The binder covers a surface of its target, a type II toxin-antitoxin system RelE/ParE family toxin, where a helix bearing acidic side chains and tyrosines lies beside an aromatic strand and a short, leucine-bearing helix at the C-terminus.

Target sequence: MKIKFSKIAQLEYEEIIYYLYDNFGKEKATKFSDLLKQNLKQVKQFPESFSFFQNTDKRKFMVNPYITVIYYVNKDLECVEILNFWFNRSNPEVLLQHL

The starting design is a helical minibinder of 91 residues: SERRKRQVRRRFAELSERLARTARREGSEEAGGIDRIRREVAARDDLTAAELAEFAAALERAVKASGSPRQANFLIRMLILVKRLKRLERQ

Co-folded model of the target and the binder:
Amino acid sequence: MKIKFSKIAQLEYEEIIYYLYDNFGKEKATKFSDLLKQNLKQVKQFPESFSFFQNTDKRKFMVNPYITVIYYVNKDLECVEILNFWFNRSNPEVLLQHL
Amino acid sequence: SERRKRQVRRRFAELSERLARTARREGSEEAGGIDRIRREVAARDDLTAAELAEFAAALERAVKASGSPRQANFLIRMLILVKRLKRLERQ
């Protein structure tokens, strides 16, 4: 299956990468990108292997303990749509220090 | 760059509107605490680093006070953008 990022997901990815690069440097930003790529490889091969997000028809996987990716399997278009990123914690001090 | 600052402000406004829509749908209000920040960040290109730091602190408090995971997610993204705007202002 193809992987397609929504416009919103693309913007959210860039915002996370900018934050990581600006505050922790290239190594931390590259690590996030590499973890995402590993998860996307699994989703591309096994699109329905991850659990559903809440009570929706959308699925989720965690990039790390703080960031979850929400996606939809569009069987008609043979496409996995990456919809948005979700923060797993509500404490911004802990979240922004540990991304 | 002024272009990057405008892009950040535009994105902040979009998230603020989505937060407002989410609050209405959930029957809850994030009223008062961030209304001024929303207007100031959208309207002004002359915000100082000190003003932006004050706004970041207020957004942190709003995240901690939020009982809604969806609203908290929008507030966290708005906080990230204010911090980025503060960094760009110092450049």

All structures and binding changes described here are computed, not measured. Each candidate is made from the template, meaning the best design so far, and is compared with it.

## Candidate 1: R11K

Binder R11, in helix 1, touches target L11 and forms a salt bridge with target E15. True or false: R11K would boost predicted affinity.

Prediction: False; computed affinity goes down, and the substitution is dropped. The candidate cannot be placed reliably on the target. Lysine keeps the positive charge, so the cause is unclear.

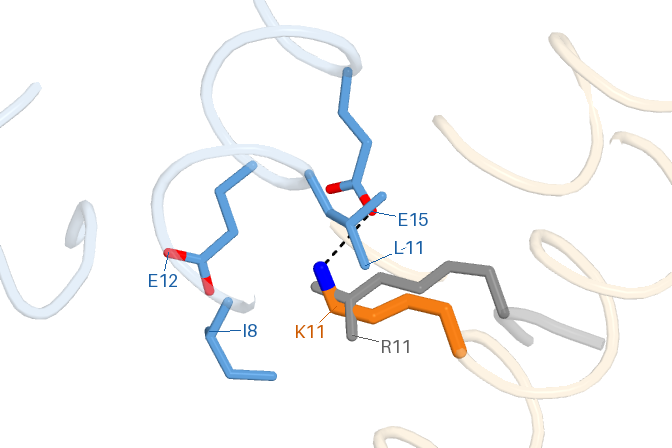
R11K near target I8, L11, E12 and E15, with the old side chain gray, the new one orange and target residues blue. In every panel, a dashed line is a polar contact in that particular model; a bond that most other predictions lack is treated as absent in the text.

## Candidate 2: R11S

Should I prioritize R11S, which leaves the same position too short to bridge to target E15?

Prediction: No particular reason; expected binding is about the same, and the template stays. Serine only grazes target L11, and the binder shifts, losing its hydrogen bond to target F85, a contact with target Y19 and its salt bridge to target D22. The arginine appears dispensable, though the contacts do not explain why serine fares better than lysine.

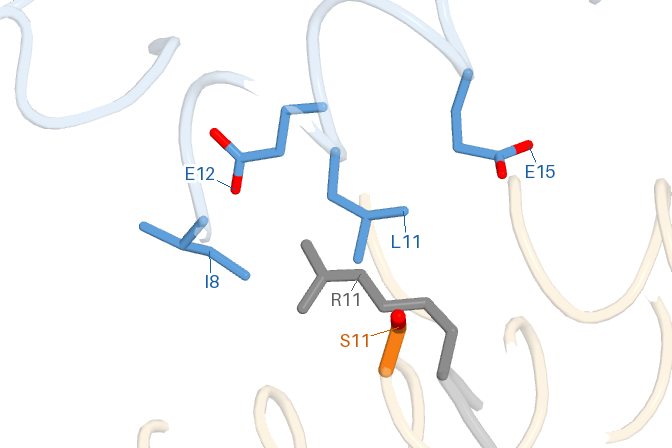
R11S beside target I8, L11, E12 and E15.

## Candidate 3: K83R

Binder K83, in helix 4, rests against target L96. Does K83R impair binding?

Prediction: Yes, modelled binding is severely impaired, so lysine stays. No dependable bound arrangement emerges. The broader guanidinium group may fit poorly beside the target's leucine, but that is conjecture.

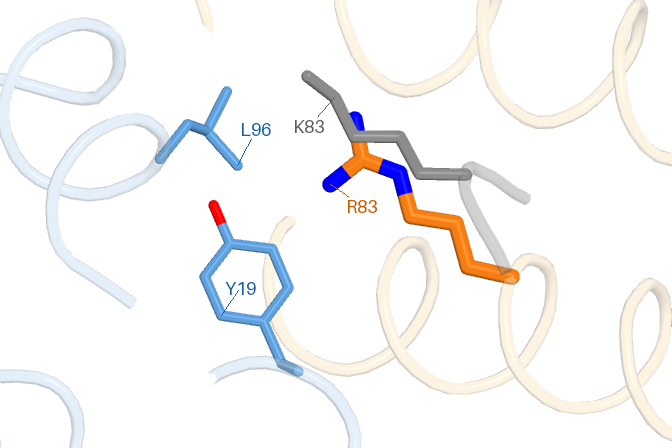
K83R with target Y19 and L96.

## Candidate 4: V63L/N73V

Binder V63, in helix 3, touches target P92. Binder N73, in helix 4, lies against target W86 and F87 and hydrogen-bonds to the latter's backbone. What word describes the binding consequence of V63L/N73V?

Prediction: Decline. The computed loss is large, the binding geometry is uncertain, and neither substitution is kept. Valine's side chain cannot form the hydrogen bond, and leucine may crowd target P92; this pair cannot separate the two effects.

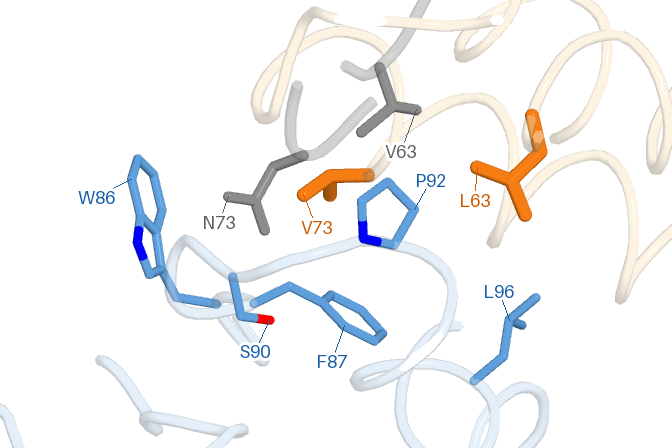
V63L/N73V among target W86, F87, S90, P92 and L96.

## Candidate 5: L79P

Binder L79, in helix 4, makes a hydrophobic contact with target L96. Frankly, is L79P bad news for binding?

Prediction: Yes, predicted binding suffers greatly, and leucine is retained. There is no trustworthy complex to inspect. Proline lacks the backbone NH needed for helical hydrogen bonding, so it probably distorts the helix that supplies most of the interface.

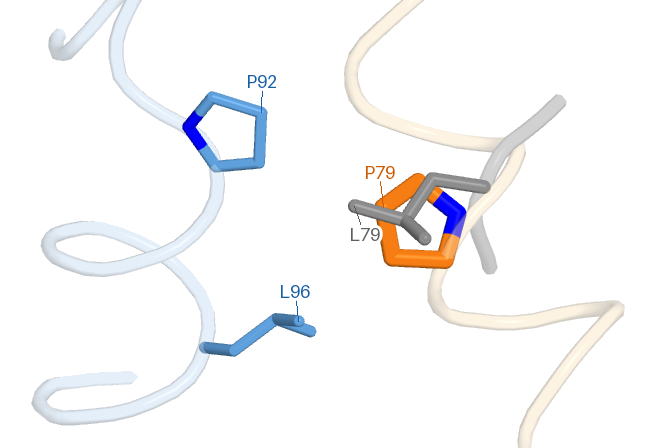
L79P near target P92 and L96.

## Candidate 6: I76R

Binder I76, in helix 4, nestles against target F87 and L95. Is it true, as my colleague thinks, that I76R would bind more poorly than the template?

Prediction: Yes, it is expected to bind far more poorly and is set aside. Its position on the target is unresolved. A long, charged side chain is probably costly to bury between two hydrophobic ones.

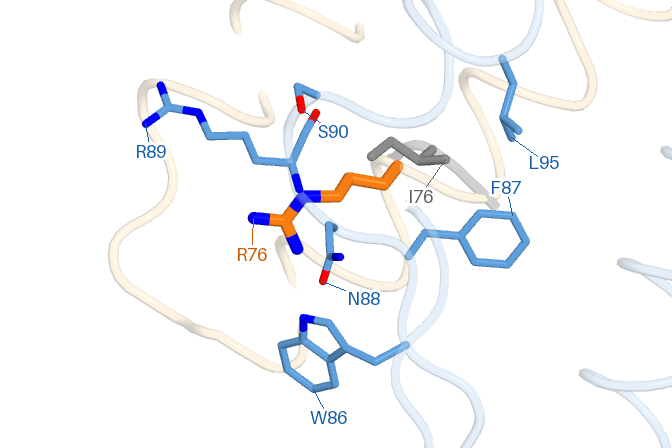
I76R with target W86, F87, R89 and L95.

## Candidate 7: R84I

Binder R84, in helix 4, lies along target Y18 and forms a salt bridge with target D22. True or false: R84I would raise predicted affinity.

Prediction: False; modelled affinity falls, and arginine stays. The candidate finds no convincing placement. Isoleucine is short and uncharged, so losing the salt bridge is a plausible cause.

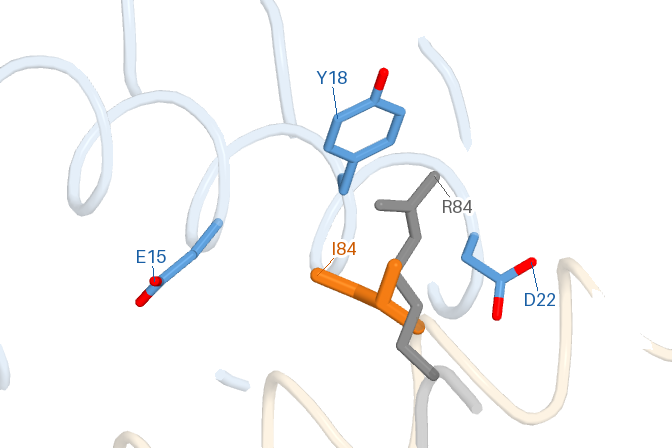
R84I beside target E15, Y18 and D22.

## Candidate 8: L79K/R84K

Binder L79 meets target L96, while binder R84 engages target Y18 and D22. Should L79K/R84K be high on my list of binders to make?

Prediction: No, move it down; computed binding falls steeply, and the template stands. The bound structure is too uncertain to read. A charge at a hydrophobic contact may be costly, and lysine may replace arginine imperfectly, but neither is tested alone.

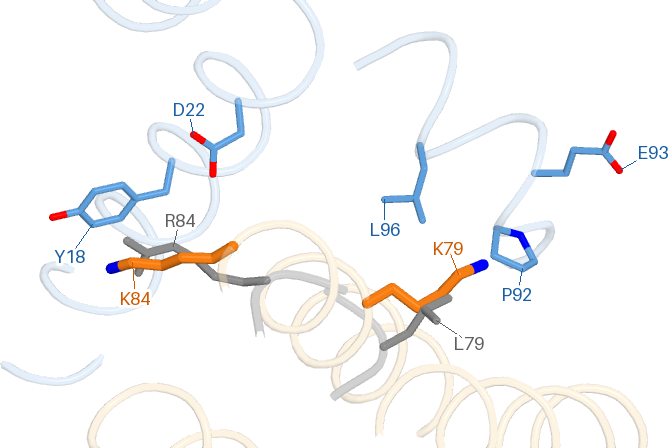
L79K/R84K laid onto the earlier design's pose, with target Y18, D22, P92, E93 and L96.

## Candidate 9: R70E/N73Q

In helix 4, binder R70 touches target W86, and binder N73 contacts target W86 and F87, with a hydrogen bond to the F87 backbone. Does R70E/N73Q impair binding?

Prediction: No, it improves predicted binding and becomes the template. Binder E70 makes no lasting target contact, while Q73 keeps both aromatic contacts and the hydrogen bond. Glutamine's extra reach may ease that bond's geometry, or glutamate may favor the start of the helix. The contacts do not show which substitution helps.

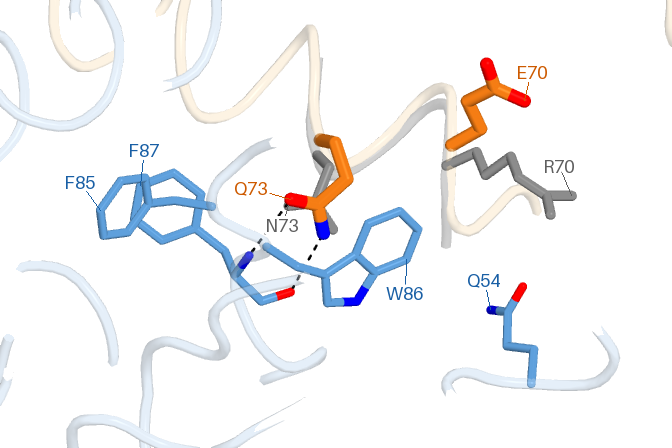
R70E/N73Q with target Q54, F85, W86 and F87.

## Candidate 10: R77K

Binder R77, in helix 4, forms a salt bridge with target E12, hydrogen-bonds to the backbone of target F85 and touches target F87. What does R77K mean for binding?

Prediction: Improvement. The computed gain is large, and R77K joins R70E/N73Q in the template. Lysine keeps all those interactions and also fits against target E12, while binder K83 gains contact with target Y19. The slimmer charged tip may let the helix seat more snugly.

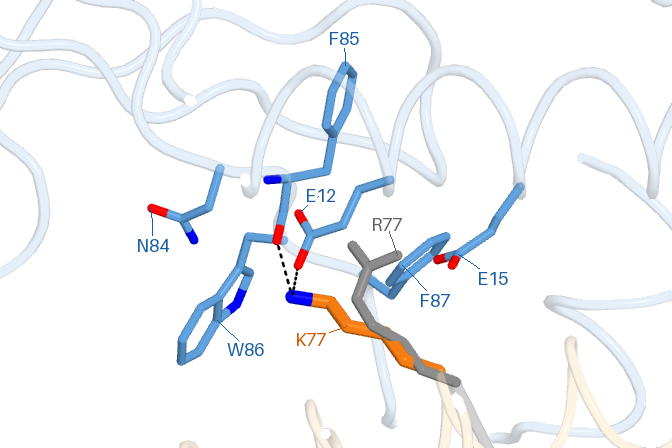
R77K among target E12, E15, F85 and F87.

## Candidate 11: R84E

Binder R84 still touches target Y18 and pairs with target D22. Honestly, is R84E bad news?

Prediction: Yes, modelled binding suffers, and the substitution is discarded. Glutamate puts a negative charge near target D22, and new contacts from binder R4 to target Y18 and binder R11 to target E15 do not compensate. Together with R84I, this suggests that the position benefits from a positive charge.

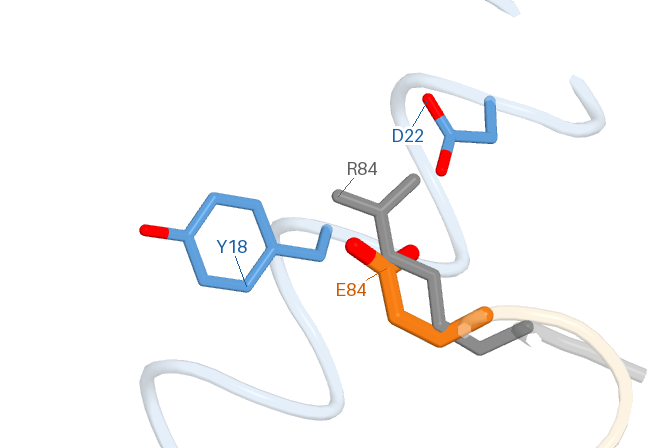
R84E beside target Y18 and D22.

## Candidate 12: E29P/D45S

Binder E29 and D45 sit in loops, without persistent target contacts. My colleague expects E29P/D45S to bind more weakly than the template; do you agree?

Prediction: No, expected binding is comparable, and the template is unchanged. Neither new residue engages the target. Loops outside the interface probably have room for such changes, including a proline.

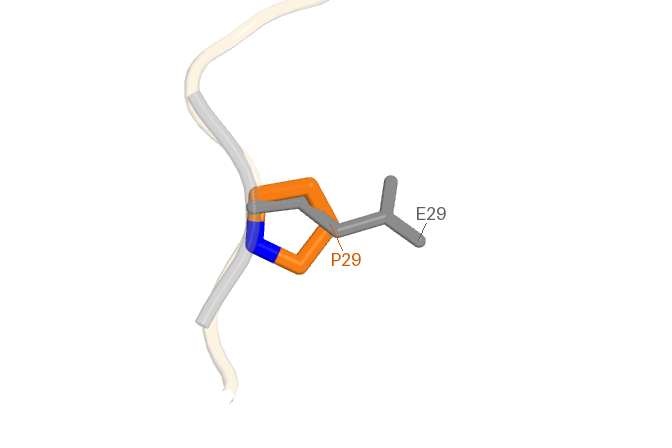
E29P, with no target residue close enough to draw.

## Candidate 13: R24E

Binder R24, in helix 1, has no consistent partner on the target. True or false: R24E would strengthen predicted binding.

Prediction: False; computed affinity stays about level, so the substitution is not adopted. Glutamate finds no partner either, which likely explains why reversing this charge matters so little.

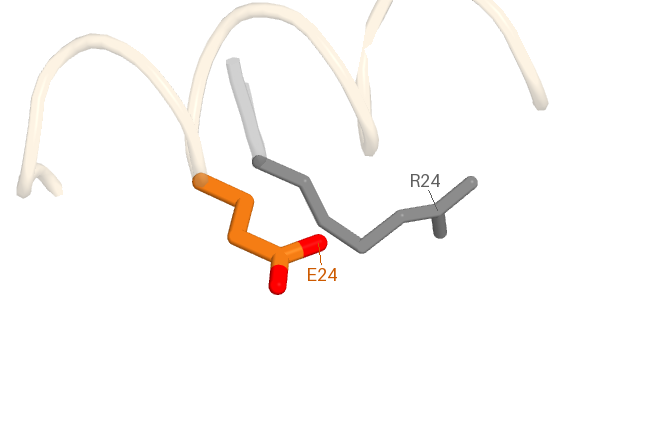
R24E, with no target residue near enough to appear.

## Candidate 14: K64S

Binder K64, in helix 3, leans on target P92. Does K64S deserve priority?

Prediction: Not especially; modelled binding is roughly unchanged, and lysine stays. Serine gives up the proline contact and just brushes target R89 and E93, suggesting that the long side chain contributes little here.

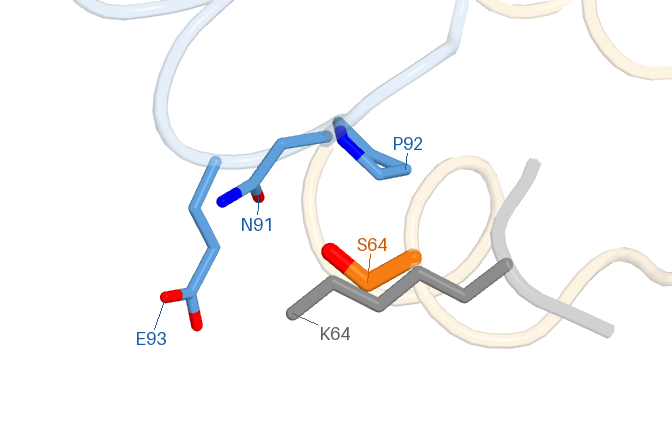
K64S near target N91, P92 and E93.

## Candidate 15: R87K

Binder R87, in helix 4, touches target D22 and hydrogen-bonds both to its backbone and to target N23. Does R87K weaken binding?

Prediction: No; predicted binding is essentially intact, and the template stays as it is. Lysine still touches target D22 but makes neither hydrogen bond. Those bonds may be worth little because water can replace them at the interface edge.

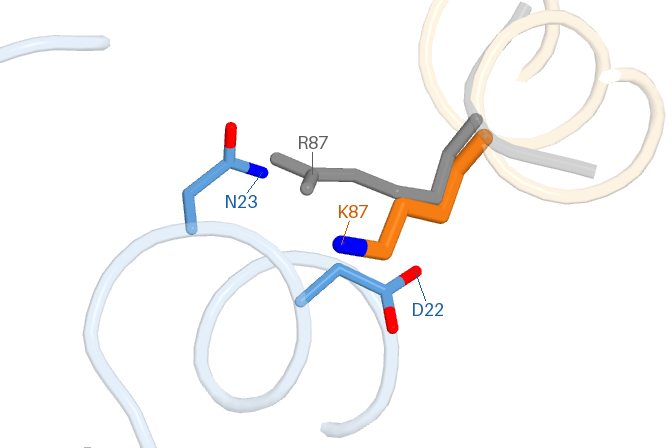
R87K beside target D22 and N23.

## Candidate 16: R18K/L81H

Binder R18, in helix 1, only skims target I8, while binder L81, in helix 4, sits against target E15. Which verdict sums up the effect of R18K/L81H on binding?

Prediction: Decline. The modelled drop is large, and the pair is rejected. Binder K18 now contacts target K7 and I8, and binder H81 hydrogen-bonds to target E15. Binder R11 switches its salt bridge from target E15 to E14, binder L15 reaches target L11, and binder S66 and A72 lose their hold on target R89. The new contacts seem to come at the expense of better ones, though neither substitution can be blamed alone.

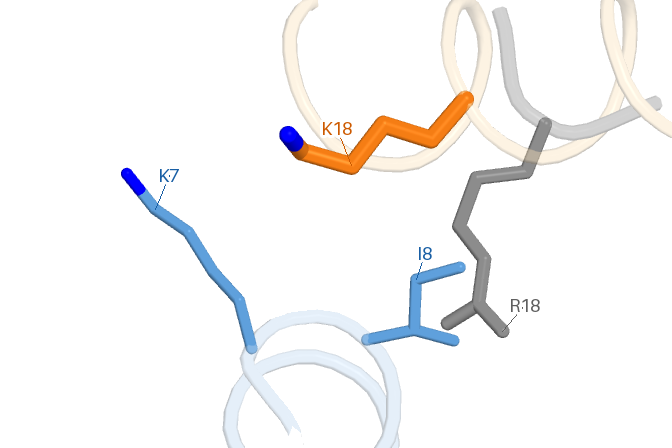
R18K with target K7 and I8, the old binder laid onto the new pose.

## Candidate 17: Q73M/R87Y

Binder Q73 contacts target W86 and F87 and hydrogen-bonds to the F87 backbone; binder R87 hydrogen-bonds to target D22 and N23. Plainly put, is Q73M/R87Y bad news for binding?

Prediction: Yes, computed binding suffers badly, and neither substitution is carried forward. Methionine keeps the aromatic contacts and tyrosine touches target D22, but the hydrogen bonds at both positions vanish. Binder P69 leaves target W86, and binder E60 meets target P92, close to the like-charged target E93. Since R87K sheds its hydrogen bonds harmlessly, Q73M is the likelier cause, although tyrosine's bulk could also matter.

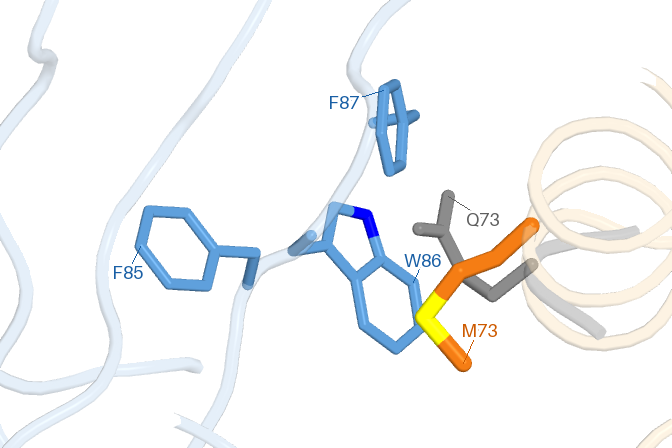
Q73M with target F85, W86 and F87.

## Candidate 18: Q73V

Q73V alone replaces the binder glutamine that lies against target W86 and bonds to the backbone of target F87. My colleague thinks it would bind more poorly than the template; what is your opinion?

Prediction: As your colleague suspects, expected binding is far weaker, so glutamine stays. No reliable complex emerges. Losing the amide's hydrogen bond would fit every valine and methionine candidate at this position, and valine's branching may also strain the helix.

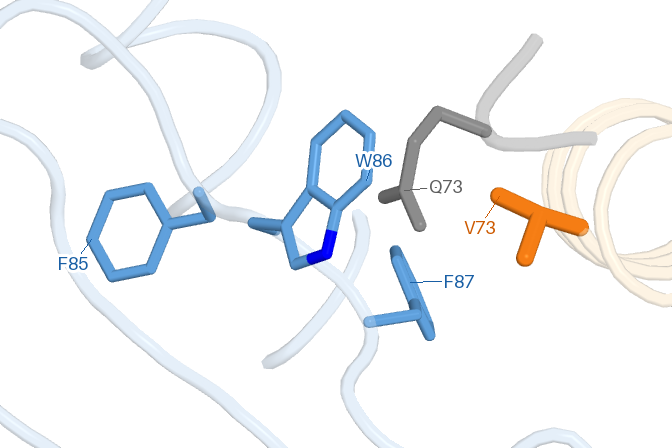
Q73V beside target F85, W86 and F87.

## What does this target want from a binder?

The best design overall is candidate 10, which carries R70E/N73Q/R77K. Its interface is modelled with confidence, and it is predicted to bind far better than the starting design.

Final sequence: SERRKRQVRRRFAELSERLARTARREGSEEAGGIDRIRREVAARDDLTAAELAEFAAALERAVKASGSPEQAQFLIKMLILVKRLKRLERQ

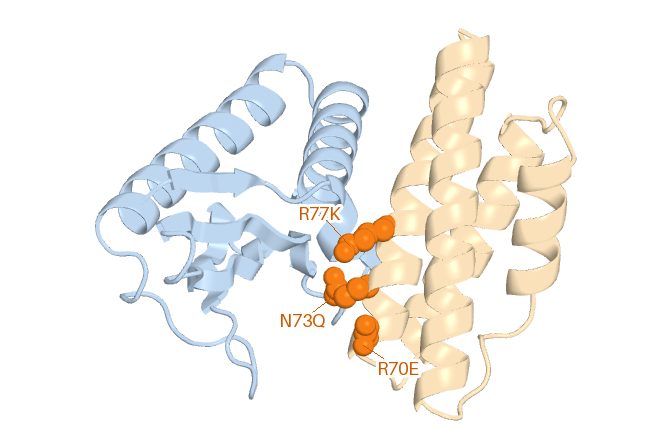
The whole final complex, with the target pale blue, the binder pale orange and the side chains that differ from the start as orange spheres.

The predictions favor an interface carried by binder helix 4, with polar side chains reaching the backbone of the target's aromatic strand. Position 73 does best with an amide that hydrogen-bonds to target F87. Position 77 prefers lysine to arginine for linking target E12 and the F85 backbone, the only gain traced to a single substitution.

Along the same helix, they favor hydrophobic side chains, with binder I76 against target F87 and L95 and binder L79 against target L96. Binder I80 contacts target Y19 and F87 but is never varied, and L81 is changed only in a pair. Position 83 prefers lysine to arginine, at least in the starting design, while position 84 does best with arginine facing target D22.

Binder positions 24, 29, 45 and 64 tolerate the substitutions tried, position 87 accepts lysine, and position 11 gives mixed results. The predictions argue against proline within helix 4, charge in the hydrophobic patch, an acid opposite target D22 and a nonpolar side chain at position 73. They also favor judging each exchange of arginine and lysine at its own site, since the same charge can come with better, worse or unchanged computed binding.